Substitutions in a minibinder against a DinB family protein

The target was a DinB family protein from a Leptospiraceae bacterium, possibly a single domain of it. The site was a largely helical surface bordered by loops and a short stretch of strand.

Target sequence: MSQEGSLILKTASEYKTPNEVFEFWKQVREEVITCFKKTPQENFTENPTPDKWSVSEIAEHLYLSQFNLARMIPVVMSRKFGNDMDEQPNLQYEKIRDGFLKPSGIKNPDTVNPLNKYPLNEVLKLLQKSEEKIGSSIKNFSKSDLQKRGFEHPILGPLNLFNWFWVMSLHEYSHLVALKEKIKNYPSV

Starting minibinder, 64 residues: MTREERIAKLVVKNLAALIPSSETRSSGKGGSEKFNEVFNRTYNELLKVLFEYYDDEKLDKFEE

Structure prediction before any mutation:
Amino acid sequence: MSQEGSLILKTASEYKTPNEVFEFWKQVREEVITCFKKTPQENFTENPTPDKWSVSEIAEHLYLSQFNLARMIPVVMSRKFGNDMDEQPNLQYEKIRDGFLKPSGIKNPDTVNPLNKYPLNEVLKLLQKSEEKIGSSIKNFSKSDLQKRGFEHPILGPLNLFNWFWVMSLHEYSHLVALKEKIKNYPSV
Amino acid sequence: MTREERIAKLVVKNLAALIPSSETRSSGKGGSEKFNEVFNRTYNELLKVLFEYYDDEKLDKFEE
């Protein structure tokens, strides 16, 4: 079930291991990086309007959200933070897309906003760093392990860690859809 | 910077995992009461965890 790209979306229940979700996410990441590389240099850091993110800021946001999620996984698994949890109903992209893209008026603290407008080469380094951090954070856990612990998402409610990881993948997919729309009006390179 | 300042900055940065992705720098007055409650609870609980359980070596690895 996919409306927005070449990738075929599945539900969380169709993945048997965390590595299968990681491989799906890496496929999404590959297309995201393609969009970044297709963006002309002068447009990469350009805000379309003063309050809309540039392509560079989208990349920084992906790094910040995912690197920090990866940090949380071992903390939650160590039982110092979060809650015991169980299997949960399937999370479908449409529900997550609608929950993430809905304008809410929420003001993020400046320290978590993408403020730096990194050039492409620096963005690629940050994204590689987040990929490595995510991979290392899950590599020793089964799906069952990750389903036993979790914490609350402020919009989606309580999620086990397997679903947090699935939501992270869909979060990046939502940005891929938006990126393709954002860059289609830039000059061909 | 003090250990307390370092920990507070790491926790605030870590809250980026919770941020919605509307691709705007929203200038709204803040989130719903539920959003703000979850955000603040996560901040306070993670702050306590890092302060109580993380020495400098563990903080280096967390930040890394």
């Amino acid at each position: 079930m996919s409306q927005e790209g070449s990738l075929i979306l599945k539900t969380a229940s169709e993945y048997k291991t965390p590595n299968e979700v990681f491989e799906f996410w890496k496929q999404v990441r590959e297309e995201v990086i393609t969009c970044f590389k297709k963006t002309p240099q002068e447009n990469f850091t350009e805000n379309p309007t003063p309050d809309k993110w540039s392509v560079s800021e989208i990349a920084e946001h992906l790094y910040l959200s995912q690197f920090n999620l990866a940090r949380m996984i071992p903390v939650v698994m160590s039982r110092k933070f979060g809650n015991d949890m169980d299997e949960q109903p399937n999370l479908q992209y449409e529900k997550i897309r609608d929950g993430f893209l809905k304008p809410s008026g929420i003001k993020n603290p400046d320290t978590v906003n993408p403020l730096n407008k990194y050039p492409l080469n620096e963005v690629l380094k940050l994204l590689q760093k987040s990929e490595e951090k995510i991979g290392s954070s899950i590599k020793n856990f089964s799906k069952s392990d990750l389903q036993k612990r979790g914490f609350e998402h402020p919009i989606l409610g309580p999620l086990n860690l397997f679903n947090w990881f699935w939501v992270m993948s869909l979060h990046e997919y939502s940005h891929l859809v938006a990126l393709k729309e954002k860059i289609k009006n830039y000059p061909s390179v | 910077m003090t250990r307390e300042e370092r920990i507070a900055k790491l926790v605030v940065k870590n809250l980026a995992a919770l941020i919605p992705s509307s691709e705007t720098r929203s200038s709204g007055k803040g989130g719903s009461e539920k959003f703000n409650e979850v955000f603040n609870r996560t901040y306070n609980e993670l702050l306590k965890v890092l302060f109580e359980y993380y020495d400098d070596e563990k903080l280096d690895k967390f930040e890394e």

All complexes were modeled, and every binding outcome was predicted from them rather than measured. The binder met the target through three helices and a long loop between the first two. Each round made two substitutions in the reference, the best binder so far.

Round 1 introduced L10->I and A17->Y, and predicted affinity increased. In the first helix, A17 had touched target N68 and L69. Tyrosine also reached target S65, M72, F151 and W164, plausibly filling a partly hydrophobic space too large for alanine. Position 10 went from grazing target R71 to no consistent contact. The pair was carried forward as the new reference.

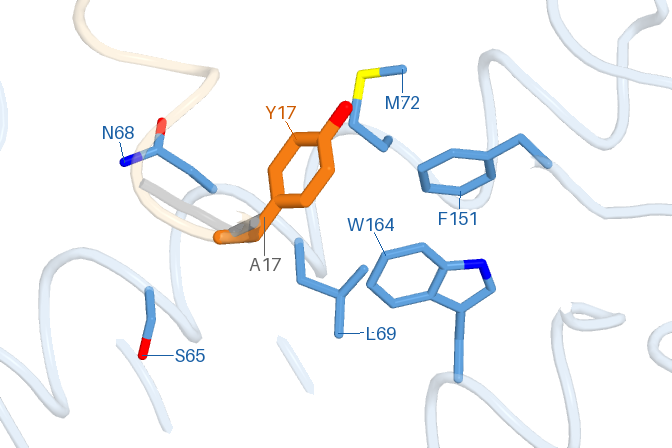
A17->Y (old side chain gray, new orange) is shown with target S65, N68, L69, M72, F151 and W164 (blue). In every panel, a dashed line is a polar contact in that particular model; the text follows the consensus of the predictions, so the two can differ.

In round 2, L18->G with T42->S decreased predicted affinity. Leucine in the first helix had rested against target P154, whereas glycine only brushed target S65 and F100. Position 42, in the second helix, stayed marginal to target F81. Binder N14 and T24 also lost hydrogen bonds, so the cause could not be isolated.

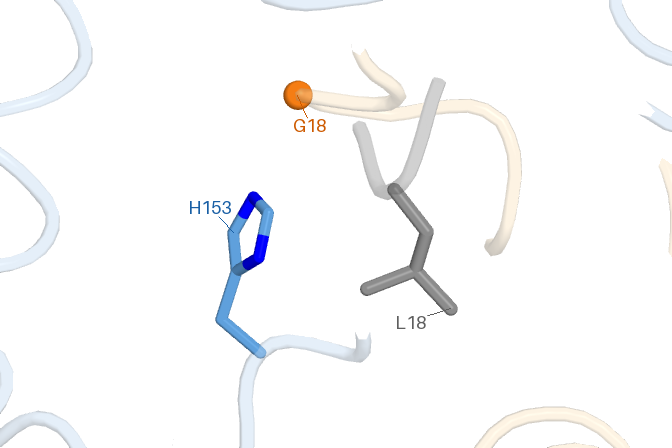
L18->G is shown near target H153, with the old binder laid onto the new pose.

Predicted affinity fell sharply with V49->I and K61->E in round 3. V49, in the second helix, had leaned on target K80 and F81, while K61, in the third, had grazed target K133. The variant could not be placed reliably. Reversing a charge near that lysine might have been expected to help, so the old contacts offered no explanation.

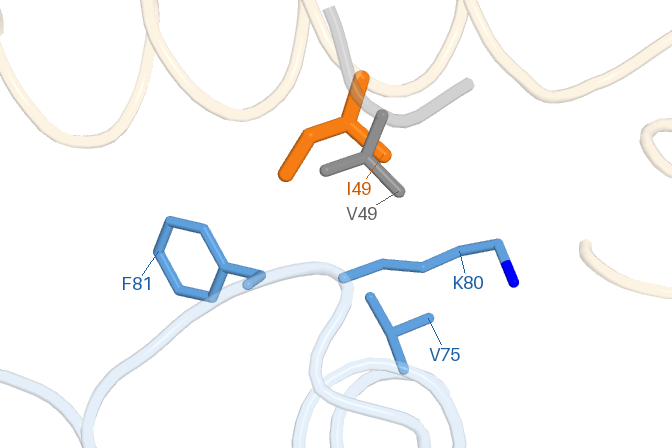
V49->I is shown with target V75, K80 and F81.

Round 4 tested E23->Q and S26->T in the long loop, leaving predicted affinity essentially unchanged. Like glutamate, glutamine paired its backbone with target W53, lay against target I58 and hydrogen-bonded to target H175, suggesting that the charge was dispensable. Position 26 remained peripheral, and the reference stood.

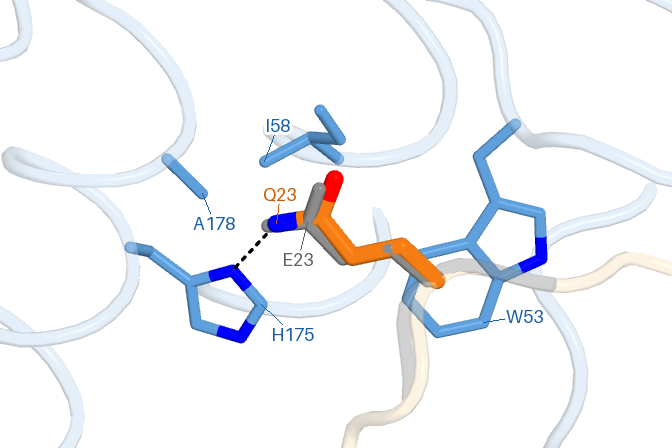
E23->Q is shown with target W53, I58, H175 and A178.

G28->H and Y54->M, in round 5, produced a large decrease in predicted affinity. Both loop residues had been marginal, G28 near target K107 and Y54 near target V75 and K80. No dependable model of the new complex emerged, and such slight contacts did not account for the loss.

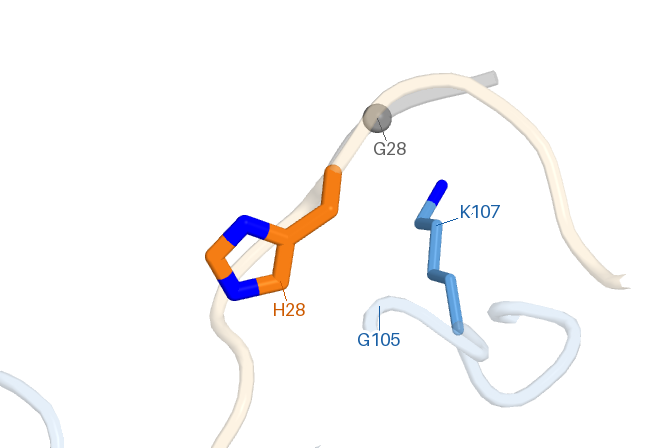
G28->H is shown near target G105 and K107, with the variant laid onto the earlier pose.

With S27->F and G28->Q in round 6, predicted affinity held level. Both loop positions had skimmed target K107. Phenylalanine found no lasting partner, while glutamine hydrogen-bonded to the backbone of target G105. Glycine was evidently not essential at 28, but neither substitution was kept.

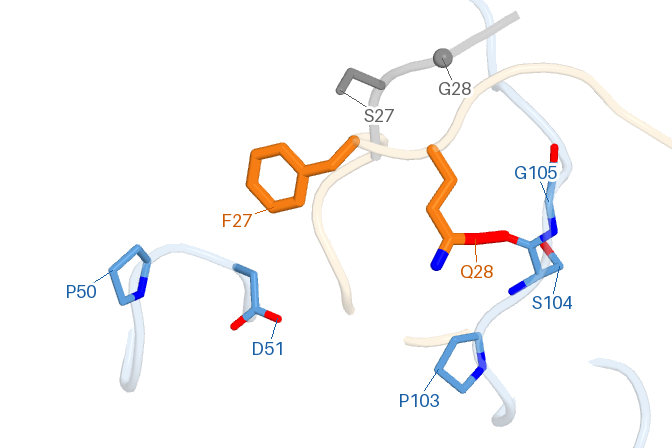
S27->F and G28->Q are shown near target P50, D51, P103, S104 and G105, with the old binder laid onto the new pose.

Round 7 combined E45->M and E64->Q, and predicted affinity decreased. Methionine in the second helix lay against target F81, as glutamate had, and the terminal residue still grazed target F67, K129 and K133. Removing two negative charges may have weakened attraction to target lysines, although the contacts showed no clear cause.

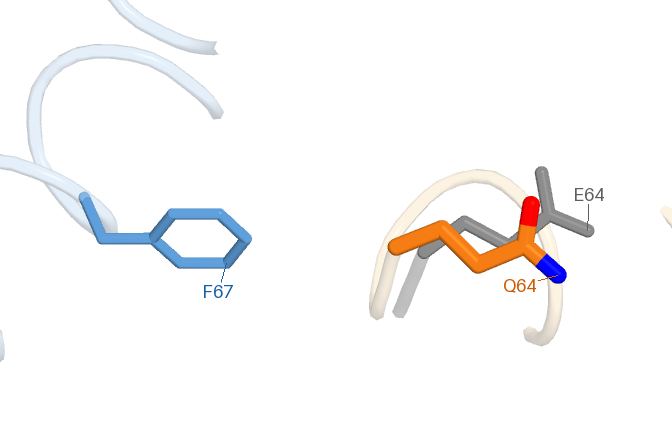
E64->Q is shown beside target F67.

A16->F and L18->G increased predicted affinity in round 8. The pose shifted: A16 had faced target L64 and V112, but phenylalanine lay against target P154 and W164. Position 18 gave up target P154 and only brushed target H61 and H171. Binder V11 and L15 gained packing with target M72 and L69, respectively, while binder K13 and N14 lost hydrogen bonds to target N68.

The contrast with round 2 suggested that glycine was acceptable at 18 once another large side chain covered the target proline. The variant became the reference.

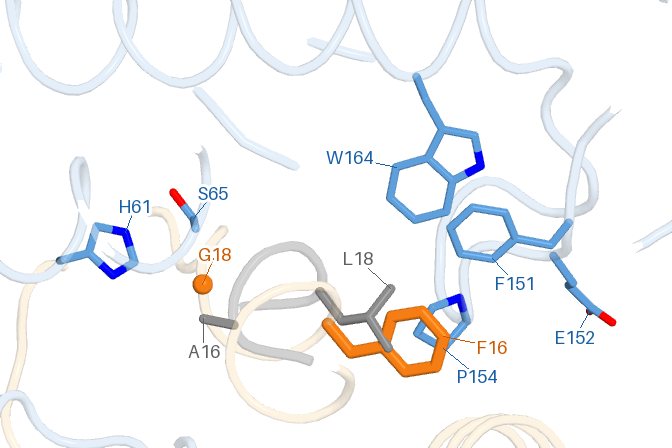
A16->F and L18->G are shown with target H61, S65, F151, E152, P154 and W164, with the old binder laid onto the new pose.

Round 9, G31->V with E63->A, had no appreciable effect on predicted affinity. Valine in the long loop firmed up a faint contact with target P109. In the third helix, alanine kept the hydrogen bond to target R71, which used the binder's backbone and so needed no glutamate.

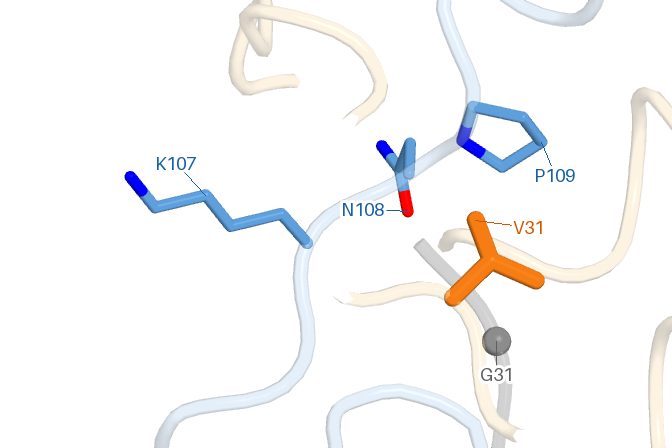
G31->V is shown with target K107, N108 and P109.

Predicted affinity also stayed similar after I19->L and E23->A in round 10. Isoleucine in the loop had nestled against target F100 and H171, whereas leucine merely grazed the histidine. Alanine lost target H175 but kept the packing with target I58 and the backbone pairing with target W53, implying that the side-chain hydrogen bond mattered little.

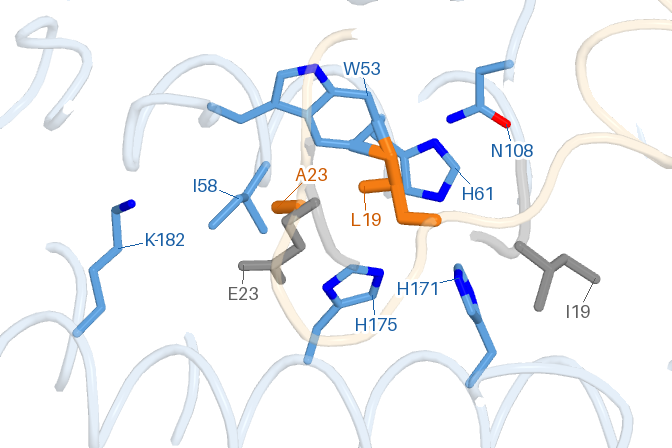
I19->L and E23->A are shown with target W53, I58, H61, N108, H171 and H175.

In round 11, R25->W and V49->D lowered predicted affinity. Arginine had tied the loop down through backbone pairing with target D51, a salt bridge to target E57 and a hydrogen bond to the backbone of target P114. Tryptophan lay against target N108 and I155 instead, and binder E23 lost its pairing with target W53. Aspartate traded packing on target K80 and F81 for a salt bridge to target R79. Loss of the loop's anchor was a plausible cause, though either substitution could have contributed.

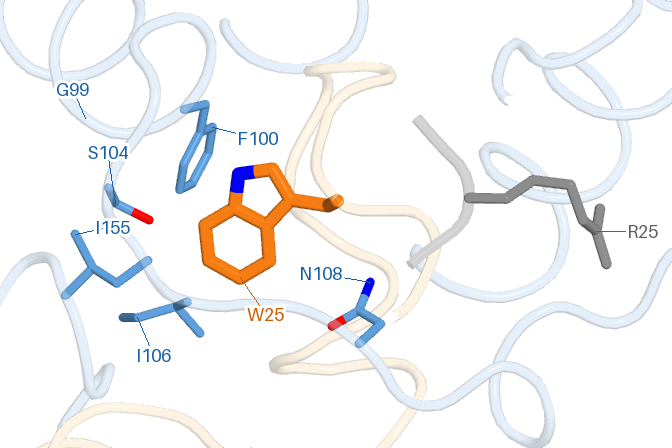
R25->W is shown near target F100, I106, N108 and I155, with the old binder laid onto the new pose.

Y17->H with V38->E decreased predicted affinity substantially in round 12. In the reference's shifted pose, tyrosine had covered target N108, P109 and V112; the smaller histidine only skimmed target H61 and N108. V38, in the second helix, had sat against target E152 and P154, but glutamate made no stable contact, and binder K34 lost its salt bridge to target E152. Reduced packing and repulsion between the glutamates were both plausible causes.

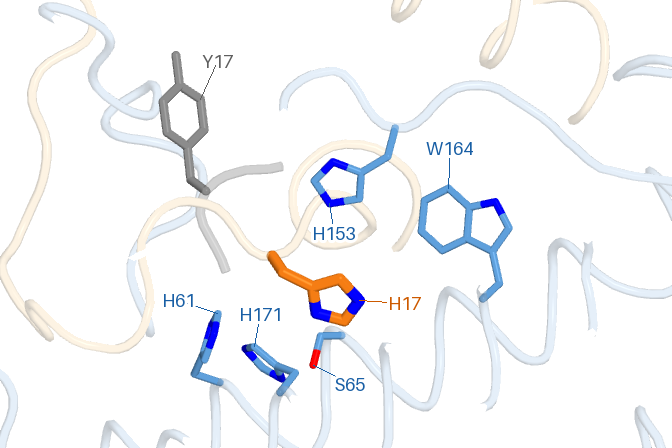
Y17->H is shown near target H61, S65, H153, W164 and H171, with the old binder laid onto the new pose.

Round 13 brought S21->K and Y53->D, and predicted affinity dropped. Loop position 21 moved from target L101 to F100. At the end of the second helix, tyrosine's packing on target K80 gave way to a salt bridge between aspartate and target K133. Binder V49 left target F81 and binder F62 left target R71, suggesting a rearrangement that the new ion pair did not offset.

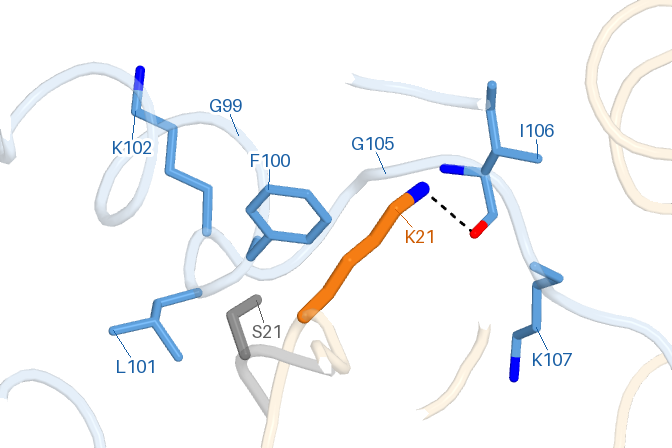
S21->K is shown with target F100, L101, K102, I106 and K107.

A decrease in predicted affinity followed L15->A and R25->P in round 14. Leucine in the first helix had packed against target L69 and F151, while alanine made only glancing contacts. Proline lay against target D51 and K52 but, lacking a backbone NH and a charge, retained none of arginine's polar bonds. Either loss could have explained the result.

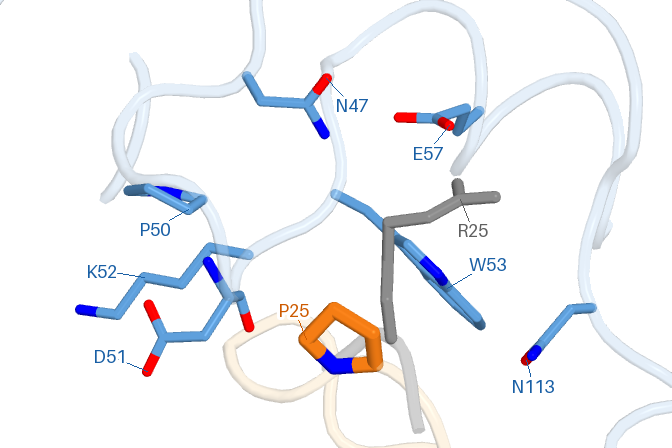
R25->P is shown with target D51, K52, W53, E57 and N113.

T24->L and S26->L made little difference to predicted affinity in round 15. Position 24 moved from target D51 to K52. Position 26 exchanged its packing and hydrogen bond with target N108 for packing on target K107, while its backbone still bonded to target N113. The side chains flanking binder R25 thus appeared tolerant.

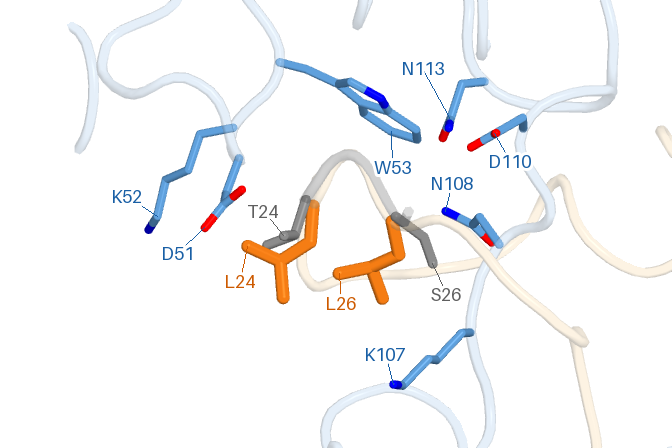
T24->L and S26->L are shown with target D51, K52, K107, N108 and N113.

Round 16 paired E23->N with E63->L, and predicted affinity was about the same. The shorter asparagine preserved the backbone pairing with target W53 and the hydrogen bond to target H175. Leucine kept the backbone bond to target R71. Both positions again seemed to work mainly through the main chain.

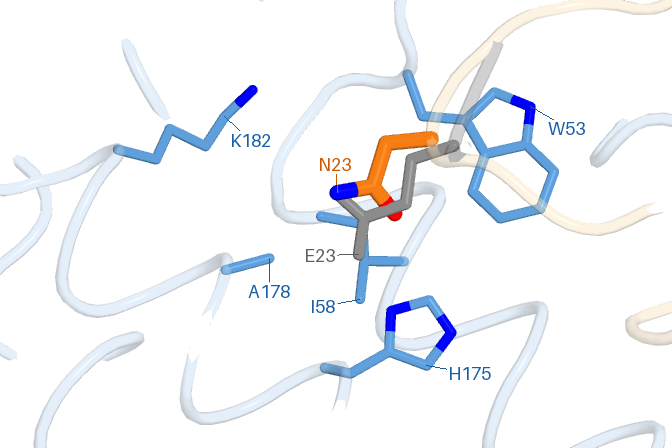
E23->N is shown with target W53, I58, H175, A178 and K182.

In round 17, I19->L and Y53->H left predicted affinity steady. Leucine gave up target F100, kept target H171 and added target S65 and W164. Histidine lay along target K80 as tyrosine had, suggesting that either ring suited the lysine's aliphatic stem.

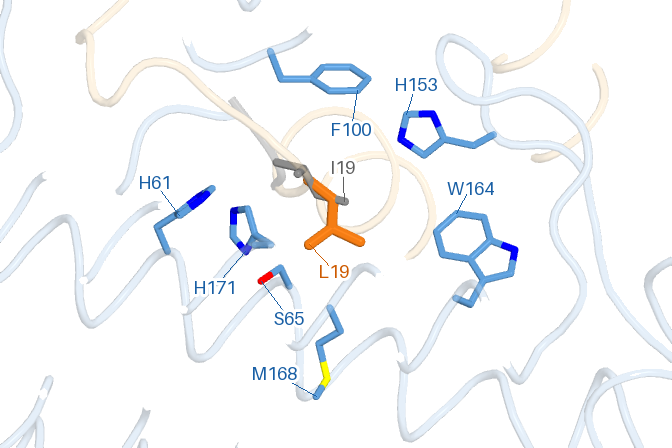
I19->L is shown with target H61, S65, F100, W164 and H171.

R41->Y and V49->I, in round 18, yielded no clear change in predicted affinity. In the second helix, position 41 lost its salt bridge to target E152 and only brushed target F81. Isoleucine preserved valine's packing on target K80 and F81. This tolerance cast suspicion on K61->E in round 3, although the reference had since changed.

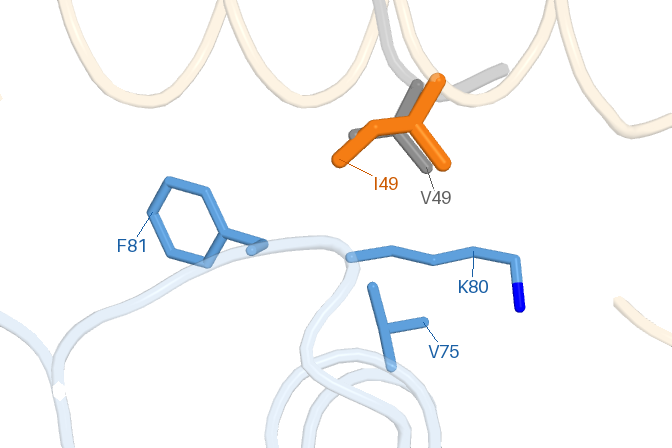
V49->I is shown with target V75, K80 and F81.

The best design overall came from round 8 and carried L10->I, A16->F, A17->Y and L18->G. Its interface was modeled with confidence, and its predicted affinity was far above that of the starting binder.

Final sequence: MTREERIAKIVVKNLFYGIPSSETRSSGKGGSEKFNEVFNRTYNELLKVLFEYYDDEKLDKFEE

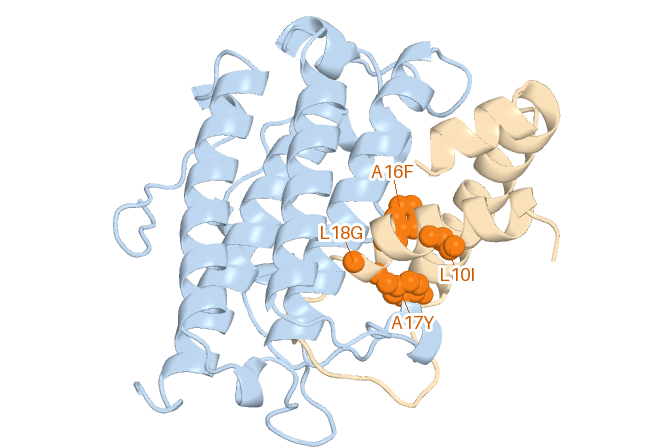
The final complex is shown with the target in pale blue, the binder in pale orange and the side chains that differ from the start as orange spheres.

Although paired substitutions left individual contributions uncertain, the predictions favored large nonpolar and aromatic side chains on the binder's first helix: L15 against target L69 and F151, F16 against target P154 and W164, and Y17 against target N108, P109 and V112. In the loop, they favored R25 beside target D51 and E57, with backbone pairing from binder position 23 to target W53. On the second helix, they favored valine at 38 near target P154, a branched nonpolar residue at 49 against target F81, and a ring at 53 along target K80.

Binder positions 23, 24, 26 and 63 accepted varied side chains. The predictions argued against shrinking binder residues 15 or 17, replacing R25, or placing acids at 38, 49 or 53, even where a new salt bridge formed.